The target is the ribonuclease VapC.

Target sequence: MMFLLDTNVISELRKAGDGKADANVTTWLSGTDATSFYISAVTIMELEFGILRVERRDAVQGARLRTWMDNHVLPEFSERTLPIDEVVALRCAQLHVPDPRPERDAYIAATALVHGMTVVTRNVVDFEPTGVAIINPWEAHL

Starting minibinder sequence: SLREQRRAKAVSLIERFQERVKQNPELKYHPKIRQSMISAAEILGIDPDDVLSVDFDKLDKLATSQIVLLMLIFGWALAIIDKIDQ

The predicted pose of the binder on its target:
Amino acid sequence: MMFLLDTNVISELRKAGDGKADANVTTWLSGTDATSFYISAVTIMELEFGILRVERRDAVQGARLRTWMDNHVLPEFSERTLPIDEVVALRCAQLHVPDPRPERDAYIAATALVHGMTVVTRNVVDFEPTGVAIINPWEAHL
Amino acid sequence: SLREQRRAKAVSLIERFQERVKQNPELKYHPKIRQSMISAAEILGIDPDDVLSVDFDKLDKLATSQIVLLMLIFGWALAIIDKIDQ
């Protein structure tokens, strides 16, 4: 089974390095094959955008996040970052009809639907209408 | 306990990584392997080159989430090494 990790899960991995990640998320991660984790190019864009904003207002924290991006995220997902290509874009358009959705949610869901992946996210409500398989690792075990 | 299980799994993955690099010392210069060593060393509070001879007692001071992150890092590194060896 392959998993498409939403931006909030990648942010939780950063907290894991500091010992501050949610216990349910760390439990789910430890039980899952690390080679099954993928991200969307949209997630790369969102992370970069957030880092650029922090760099403008807080050079020290910005440098720490830049180091994390350059040394952890980009290398660790270099072969597991999925593009927004024509197939994904066409599927994304279908998710906007009849009812448009937030653009980022539609791209994430469309990527997962095209590749037969499960979306891993804290924001289950945002993805439920798309018909994509969803796991919330903050609430994953019973 | 779950922490003990995760520690044992992390130790196993690190030992397998160390053995693979011992068998093929050029691996420590591969960019993705080198980055895995740097990432792990940051968590362990050691020099990256010391990952190849790490004192596993250092895991006892880590939070559970840090141990899990080490499992991910070395799982990914071993998968890369498997691809290289093919």

All structures and outcomes described here are computed, and none has been measured experimentally.

## Mutant 1

Leu69Glu + Lys83Gln comes out far behind the starting design in the prediction. Originally, the binder's Leu69, on helix 6, rests against target Ala16, and its Lys83 forms a salt bridge with target Glu79. The mutant cannot be placed reliably, so its contacts are unknown. Putting a charge into a nonpolar contact and removing a charge pair could both contribute.

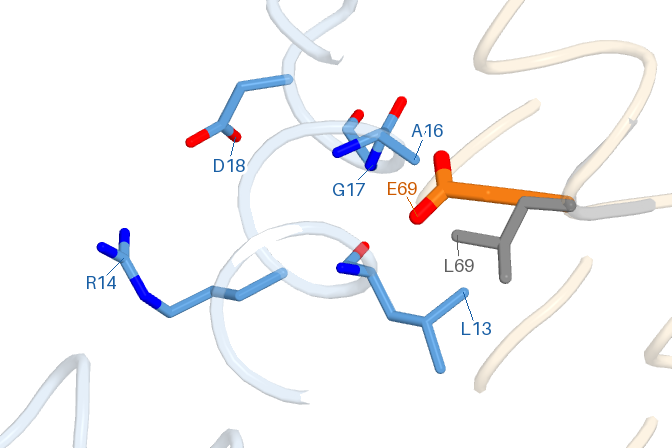
Leu69Glu is laid onto the starting pose near target Leu13, Ala16 and Asp18, with the old side chain gray, the new one orange and target residues blue. Dashes in these pictures mark polar contacts in a single prediction; some don't hold up in repeat predictions, and the text doesn't count them.

## Mutant 2

The calculation strongly favors Gly75Gln, which becomes the current lead. Glycine at this helix 6 position makes no stable contact, whereas glutamine lies against target Ala34 and hydrogen bonds to its backbone. The binder's Leu69 loosens from target Ala16, but the added anchor apparently outweighs that. A backbone group is a good partner for a long amide side chain, since the target's fold already holds it in place.

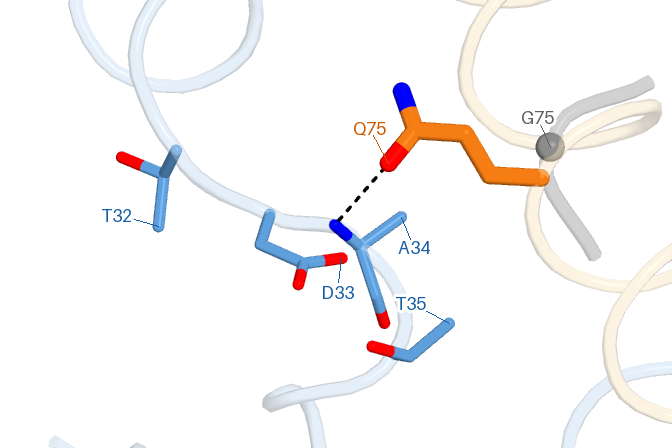
Gly75Gln is shown beside target Thr32, Asp33, Ala34 and Thr35.

## Mutant 3

Thr64Lys + Leu72Val is heavily disfavored relative to the current lead. In the lead, the binder's Thr64 only grazes target Thr26, while its Leu72 sits against target Ala34 and Phe37. No dependable pose emerges for the mutant. Valine is shorter and less suited to a helix, so it may fail to fill that hydrophobic patch, though the lysine could also do harm.

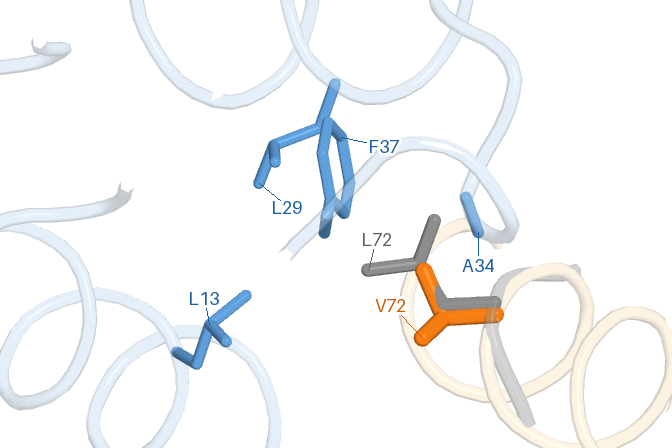
Leu72Val is overlaid on the lead's pose among target Leu13, Leu29, Ala34 and Phe37.

## Mutant 4

Val68Glu falls far behind in the prediction. The binder's valine nestles among target Thr26, Leu29 and Ser30, and with glutamate there the complex has no trustworthy arrangement. The likely problem is burial of a carboxylate, which would give up water in a snug site without a positive partner.

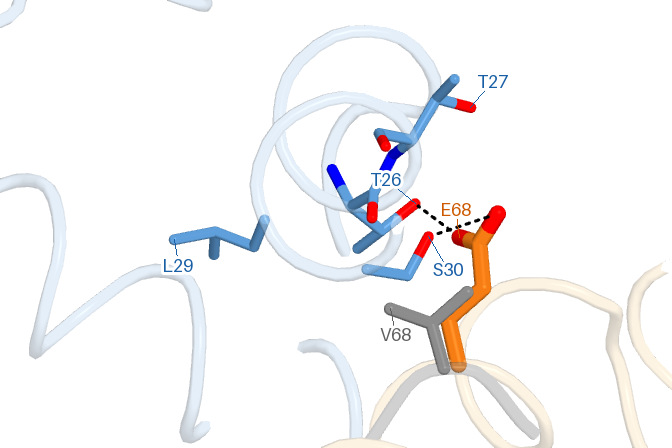
Val68Glu appears with target Thr26, Thr27, Leu29 and Ser30.

## Mutant 5

Leu69Tyr + Asp85Glu comes out ahead, and both edits pass into the current lead. The binder's Leu69 only skims target Leu13, Ala16 and Gly17. Tyrosine presses against target Leu13, Gly17, His72 and Glu76 and hydrogen bonds to that histidine and glutamate. Elsewhere, binder Gln66 gains a main-chain hydrogen bond with target Ala16, while binder Ser39 loses its bond to target His72.

A ring with a polar tip seems well matched to this mixed surface. Binder position 85 makes no lasting contact either way, which points toward the tyrosine, but the edits are not tested separately.

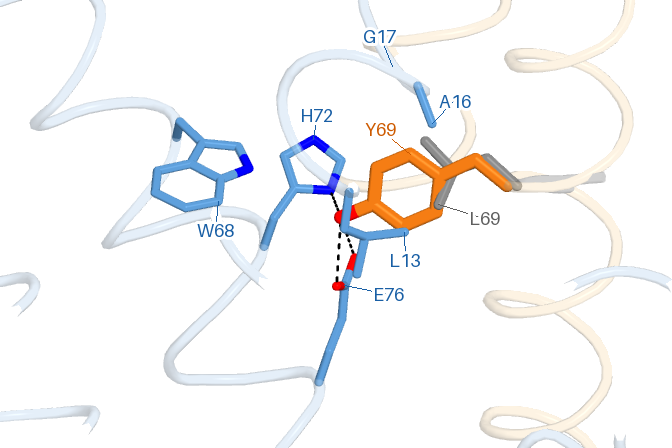
Leu69Tyr is shown among target Leu13, Ala16, Gly17, Trp68, His72 and Glu76.

## Mutant 6

With Ser39Thr + Ser65Leu, the design is strongly disfavored. In the lead, binder Ser39 on helix 3 hydrogen bonds to the backbone of target Asn71, and binder Ser65 tucks against target Ala16 and bonds to its backbone. The mutant's placement is uncertain. Leucine lacks a hydroxyl and may be too bulky for so close an approach, although a cost from the branched threonine cannot be excluded.

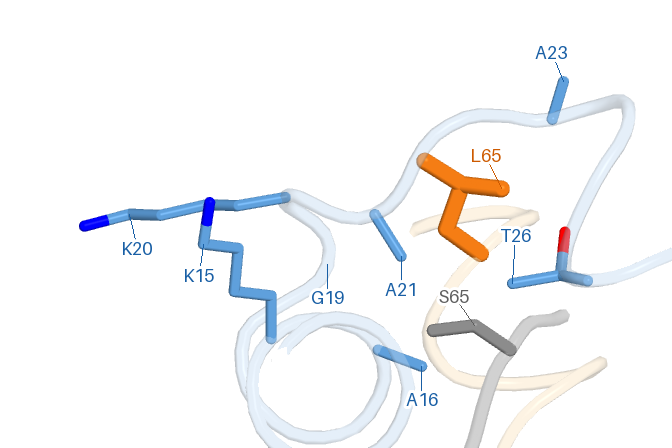
Ser65Leu is drawn near target Ala16, Lys20, Ala21 and Thr26.

## Mutant 7

The prediction puts Ser39Asn + Gln75Glu + Trp76Glu far behind. All the replaced residues bond to target backbone in the lead: binder Ser39 to target Asn71, and binder Gln75 and Trp76 to target Ala34. The tryptophan also covers target Ala34, Glu76 and Phe77. The mutant finds no reliable pose, plausibly because it loses a large aromatic surface and brings negative charge to an already acidic region.

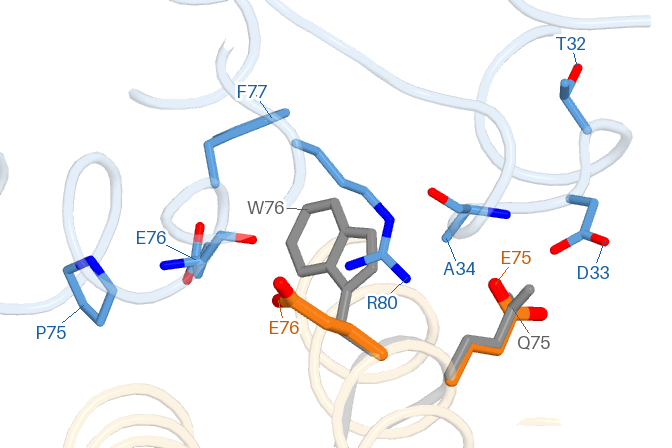
Gln75Glu + Trp76Glu is overlaid on the lead's pose near target Asp33, Ala34, Glu76, Phe77 and Arg80.

## Mutant 8

Arg6Asn + Gln66Ser + Lys83Arg comes out about level, and the current lead stays. Binder position 6, on helix 1, loses its hydrogen bonds to target Thr27 and Ser30, and position 83 loses its salt bridge to target Glu79. Binder Ser66 trades glutamine's packing for hydrogen bonds along the backbone of target Ala16, Gly17 and Gly19, while binder Ser65 adds one to the backbone of target Lys20. These gains may offset the losses, or the lost contacts may matter little.

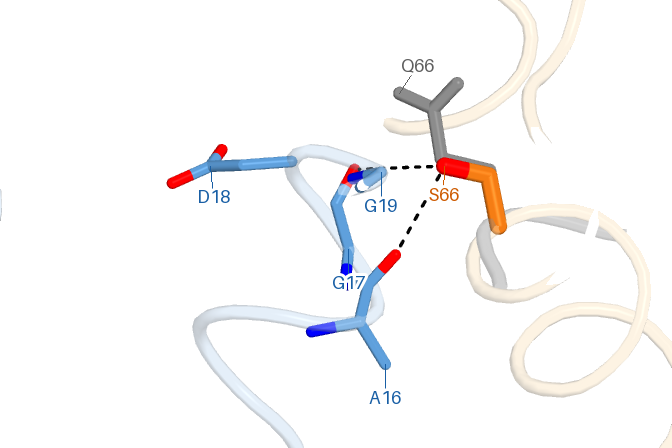
Gln66Ser is shown alongside target Ala16, Gly17, Asp18 and Gly19.

## Mutant 9

Ser39Asn alone is neither favored nor disfavored, and is not kept. Asparagine preserves the bond to the backbone of target Asn71 and adds packing against target His72. However, hydrogen bonds disappear between binder Glu42 and target His72 and between binder Tyr69 and target Glu76, suggesting an even exchange.

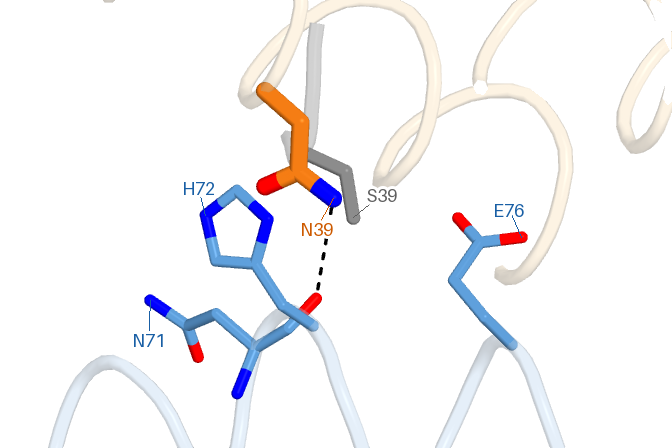
Ser39Asn appears beside target Asn71, His72 and Glu76.

## Mutant 10

The calculation disfavors Trp76Gln + Ala79Leu by a wide margin. The binder's Gln76 still touches target Glu76 and hydrogen bonds to target Arg80, but lacks tryptophan's contacts with target Ala34 and Phe77. Binder Leu79 settles against target Thr35, which alanine hardly reaches. The new contacts are probably a poor substitute for the indole, which supplies broad packing and a backbone bond together, though the leucine may carry its own cost.

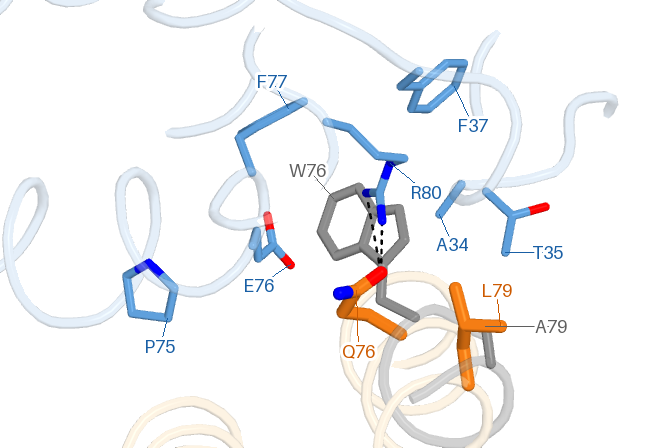
Trp76Gln + Ala79Leu is shown with target Ala34, Thr35, Glu76, Phe77 and Arg80.

## Mutant 11

Arg6His + Lys9Glu leaves the prediction essentially unchanged, so the lead stands. Histidine only brushes target Ser30, giving up arginine's hydrogen bonds to target Thr27 and Ser30. Binder position 9 has no persistent contact with either charge. The arginine's bonds look dispensable, perhaps because water serves those hydroxyls equally well.

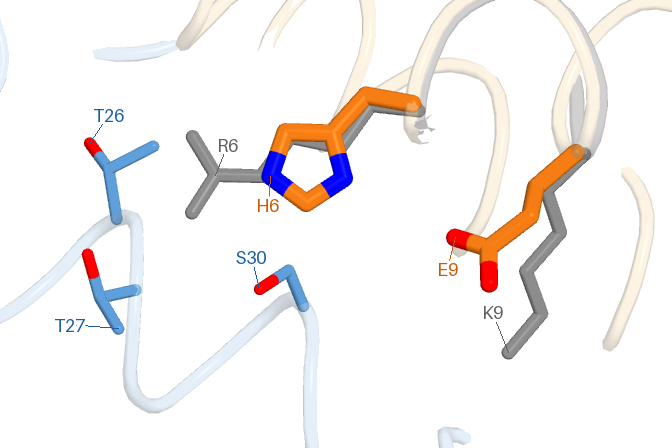
Arg6His + Lys9Glu is drawn with target Thr26, Thr27 and Ser30.

## Mutant 12

Ser39Asn + Asp47Glu roughly ties with the current lead and is not carried forward. Binder Asn39 again leans on target His72 as binder Glu42 loses its bond there. Position 47, in a binder loop, has no steady target partner before or after, consistent with a result like that of Ser39Asn alone.

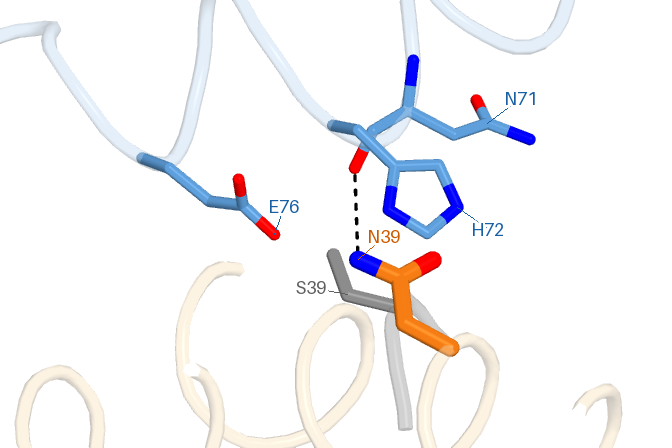
Ser39Asn is shown in this mutant with target Asn71, His72 and Glu76.

## Mutant 13

Met71Phe + Leu72Ser lands far behind in the prediction. Phenylalanine keeps methionine's contact with target Ser30, but serine scarcely reaches target Ala34 and Phe37, and binder Trp76 loses its bond to the backbone of target Ala34. New contacts elsewhere do not compensate. Together with mutant 3, this suggests that binder position 72 needs leucine's nonpolar bulk, although neither mutant changes it alone.

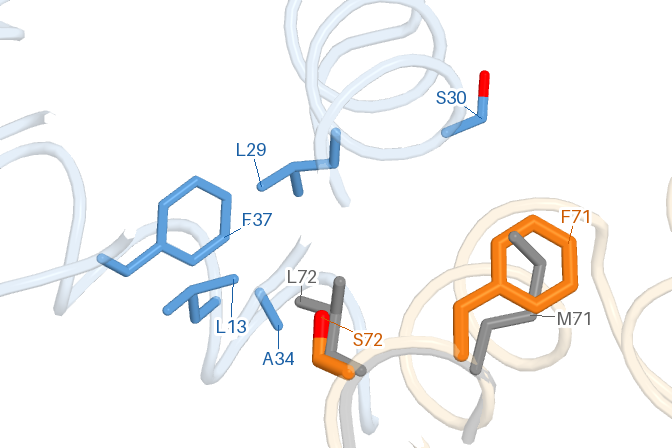
Met71Phe + Leu72Ser appears among target Leu29, Ser30, Ala34 and Phe37.

## Mutant 14

Ile38Glu + Ser39Asn + Gln75Glu is disfavored by the calculation. Binder Glu38 loses isoleucine's faint contact with target Asn71, and binder Asn39 adds a hydrogen bond to target His72. Binder Glu75 retains the packing and backbone bond at target Ala34, but puts its charge close to target Asp33. Since Ser39Asn alone is neutral, that repulsion is a reasonable explanation, with Ile38Glu possibly contributing.

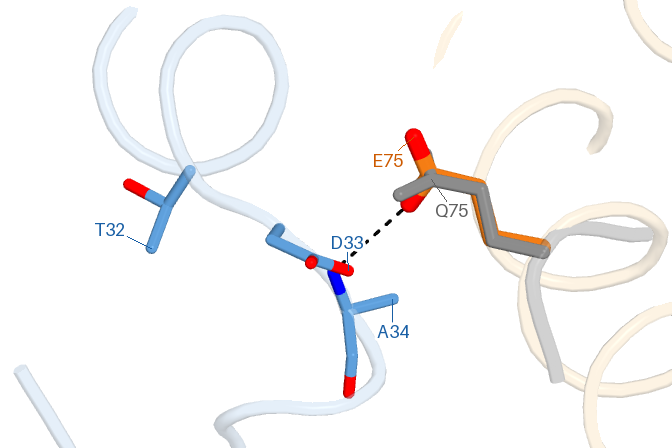
Gln75Glu is shown next to target Thr32, Asp33 and Ala34.

## Mutant 15

Arg6Asn + Ile43Leu + Gln66Asn comes out a long way behind. Binder Asn6 makes only slight contact with target Ser30, and binder Leu43 gives up isoleucine's packing against target His72. Binder Asn66 merely skirts target Ala16 through Gly19, losing glutamine's packing and backbone bonds. Arg6Asn is tolerated in mutant 8, so suspicion falls mainly on the other two edits.

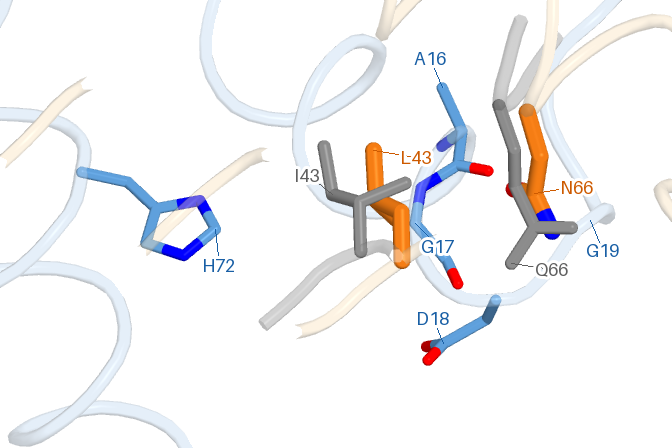
Ile43Leu + Gln66Asn is drawn with target Ala16 through Gly19 and His72.

## Mutant 16

The calculation strongly disfavors Ile73Tyr. Isoleucine hardly contacts target His72 and Glu76, whereas tyrosine hydrogen bonds to both and lies against the glutamate. Meanwhile, binder Tyr69 loses its bond to target His72, and binder Ser39 its bond to the backbone of target Asn71. The new ring appears to compete with its neighbors, making its own contacts at the expense of a better arrangement.

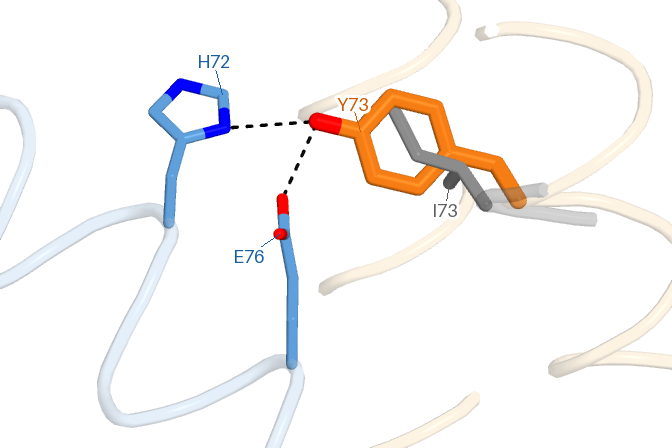
Ile73Tyr is shown with target His72 and Glu76.

## Mutant 17

Arg6Ile + Ser39Asn + Ile80Ala comes out ahead in the prediction and becomes the current lead. Isoleucine drops arginine's hydrogen bonds but stays against target Ser30. On the same helix, binder Leu2 now meets target Thr27, and binder Lys9 bonds to the backbone of target Ser30. Binder Asn39 keeps the bond to target Asn71 and adds packing against target His72, while binder position 80 still makes no stable contact.

Losses include the salt bridge from binder Lys32 to target Glu79 and the bond from binder Glu42 to target His72. Better seating of helix 1 could explain the gain, given that Ser39Asn alone is neutral, but no single edit can be credited.

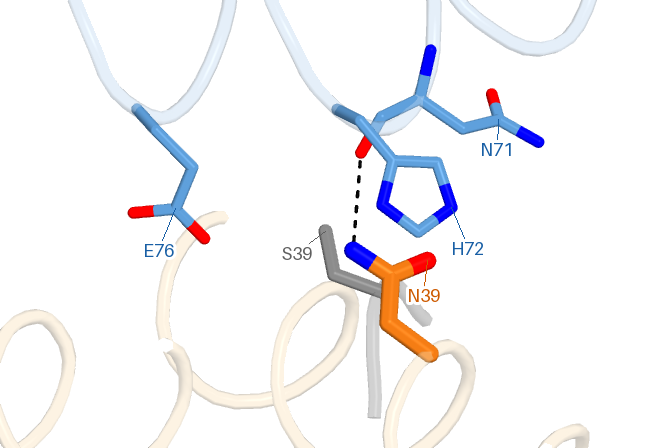
Ser39Asn is viewed alongside target Asn71, His72 and Glu76.

## Mutant 18

Gln66Glu + Met71Leu is about even with the new lead and is not retained. Glutamate loses the bond to the backbone of target Gly17, but keeps the main-chain bond with target Ala16 and the packing against target Asp18 and Gly19. Leucine reaches target Ser30 less well than methionine does. Both losses seem affordable.

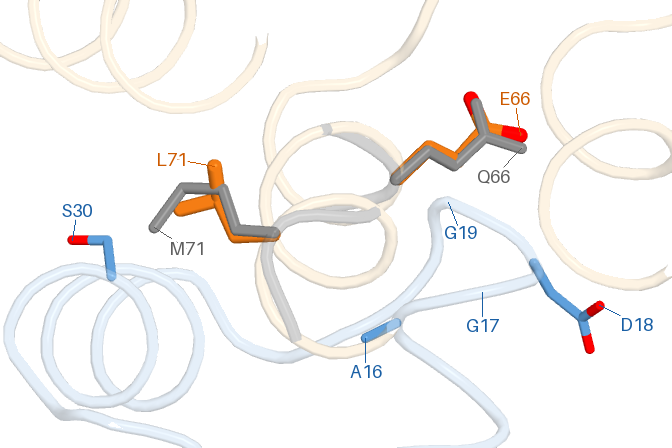
Gln66Glu + Met71Leu appears with target Ala16 through Gly19 and Ser30.

## Mutant 19

Leu2Phe makes no appreciable difference to the prediction, and the lead is unchanged. The ring keeps leucine's contact with target Thr27 and extends to target Ser30, but binder Lys9 loses its bond to that serine's backbone. The two effects may simply cancel.

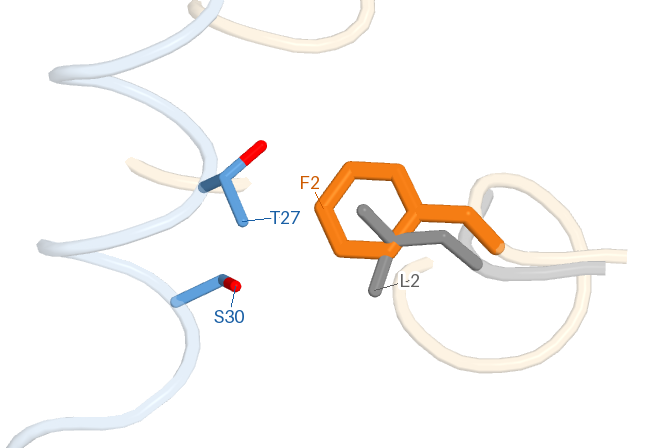
Leu2Phe is shown beside target Thr27 and Ser30.

## The final design and what VapC asks of a binder

The best design overall is mutant 17, which comes out far ahead of the start in the prediction and has a confidently modelled interface. It carries Arg6Ile + Ser39Asn + Leu69Tyr + Gly75Gln + Ile80Ala + Asp85Glu.

Final sequence: SLREQIRAKAVSLIERFQERVKQNPELKYHPKIRQSMINAAEILGIDPDDVLSVDFDKLDKLATSQIVYLMLIFQWALAAIDKIEQ

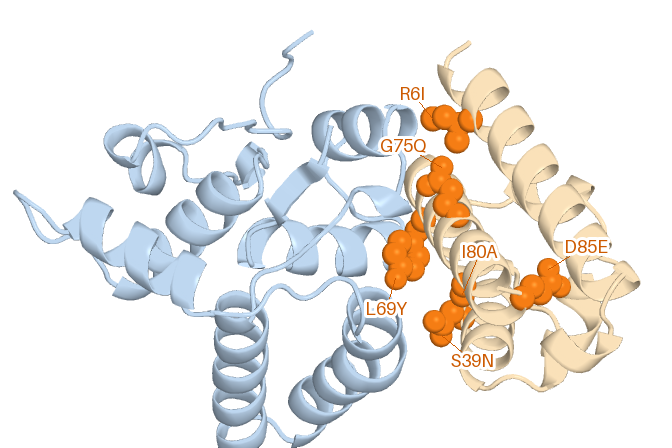
The whole final complex shows the target in pale blue and the binder in pale orange, with side chains that differ from the start as orange spheres.

The predictions favor an interface carried by binder helix 6, with nonpolar side chains at its center: Val68 against target Thr26, Leu29 and Ser30, Leu72 against target Ala34 and Phe37, and Trp76 across target Ala34, Glu76 and Phe77. Around these, they favor side chains that both pack and hydrogen bond. The clearest case is the binder's neutral Gln75 at the backbone of target Ala34. Binder Tyr69 at target His72 and a small Ser65 at target Ala16 also appear preferred, though their support, like that for Leu72 and Trp76, comes from combined edits.

At binder position 66, designs with glutamine, serine or glutamate hold level, and all keep the main-chain bond to target Ala16. The flanking helices allow some latitude too: binder position 39 takes serine or asparagine at the backbone of target Asn71, and helix 1 can lie along target Thr27 and Ser30 without arginine's hydrogen bonds.

The predictions disfavor glutamate at binder position 68 and tyrosine at 73, each tested alone. They also go against combinations that shrink Leu72, replace Trp76, enlarge Ser65, or put glutamate at binder position 69 or 75. An added contact is not favored in itself, and has to be weighed against what it displaces.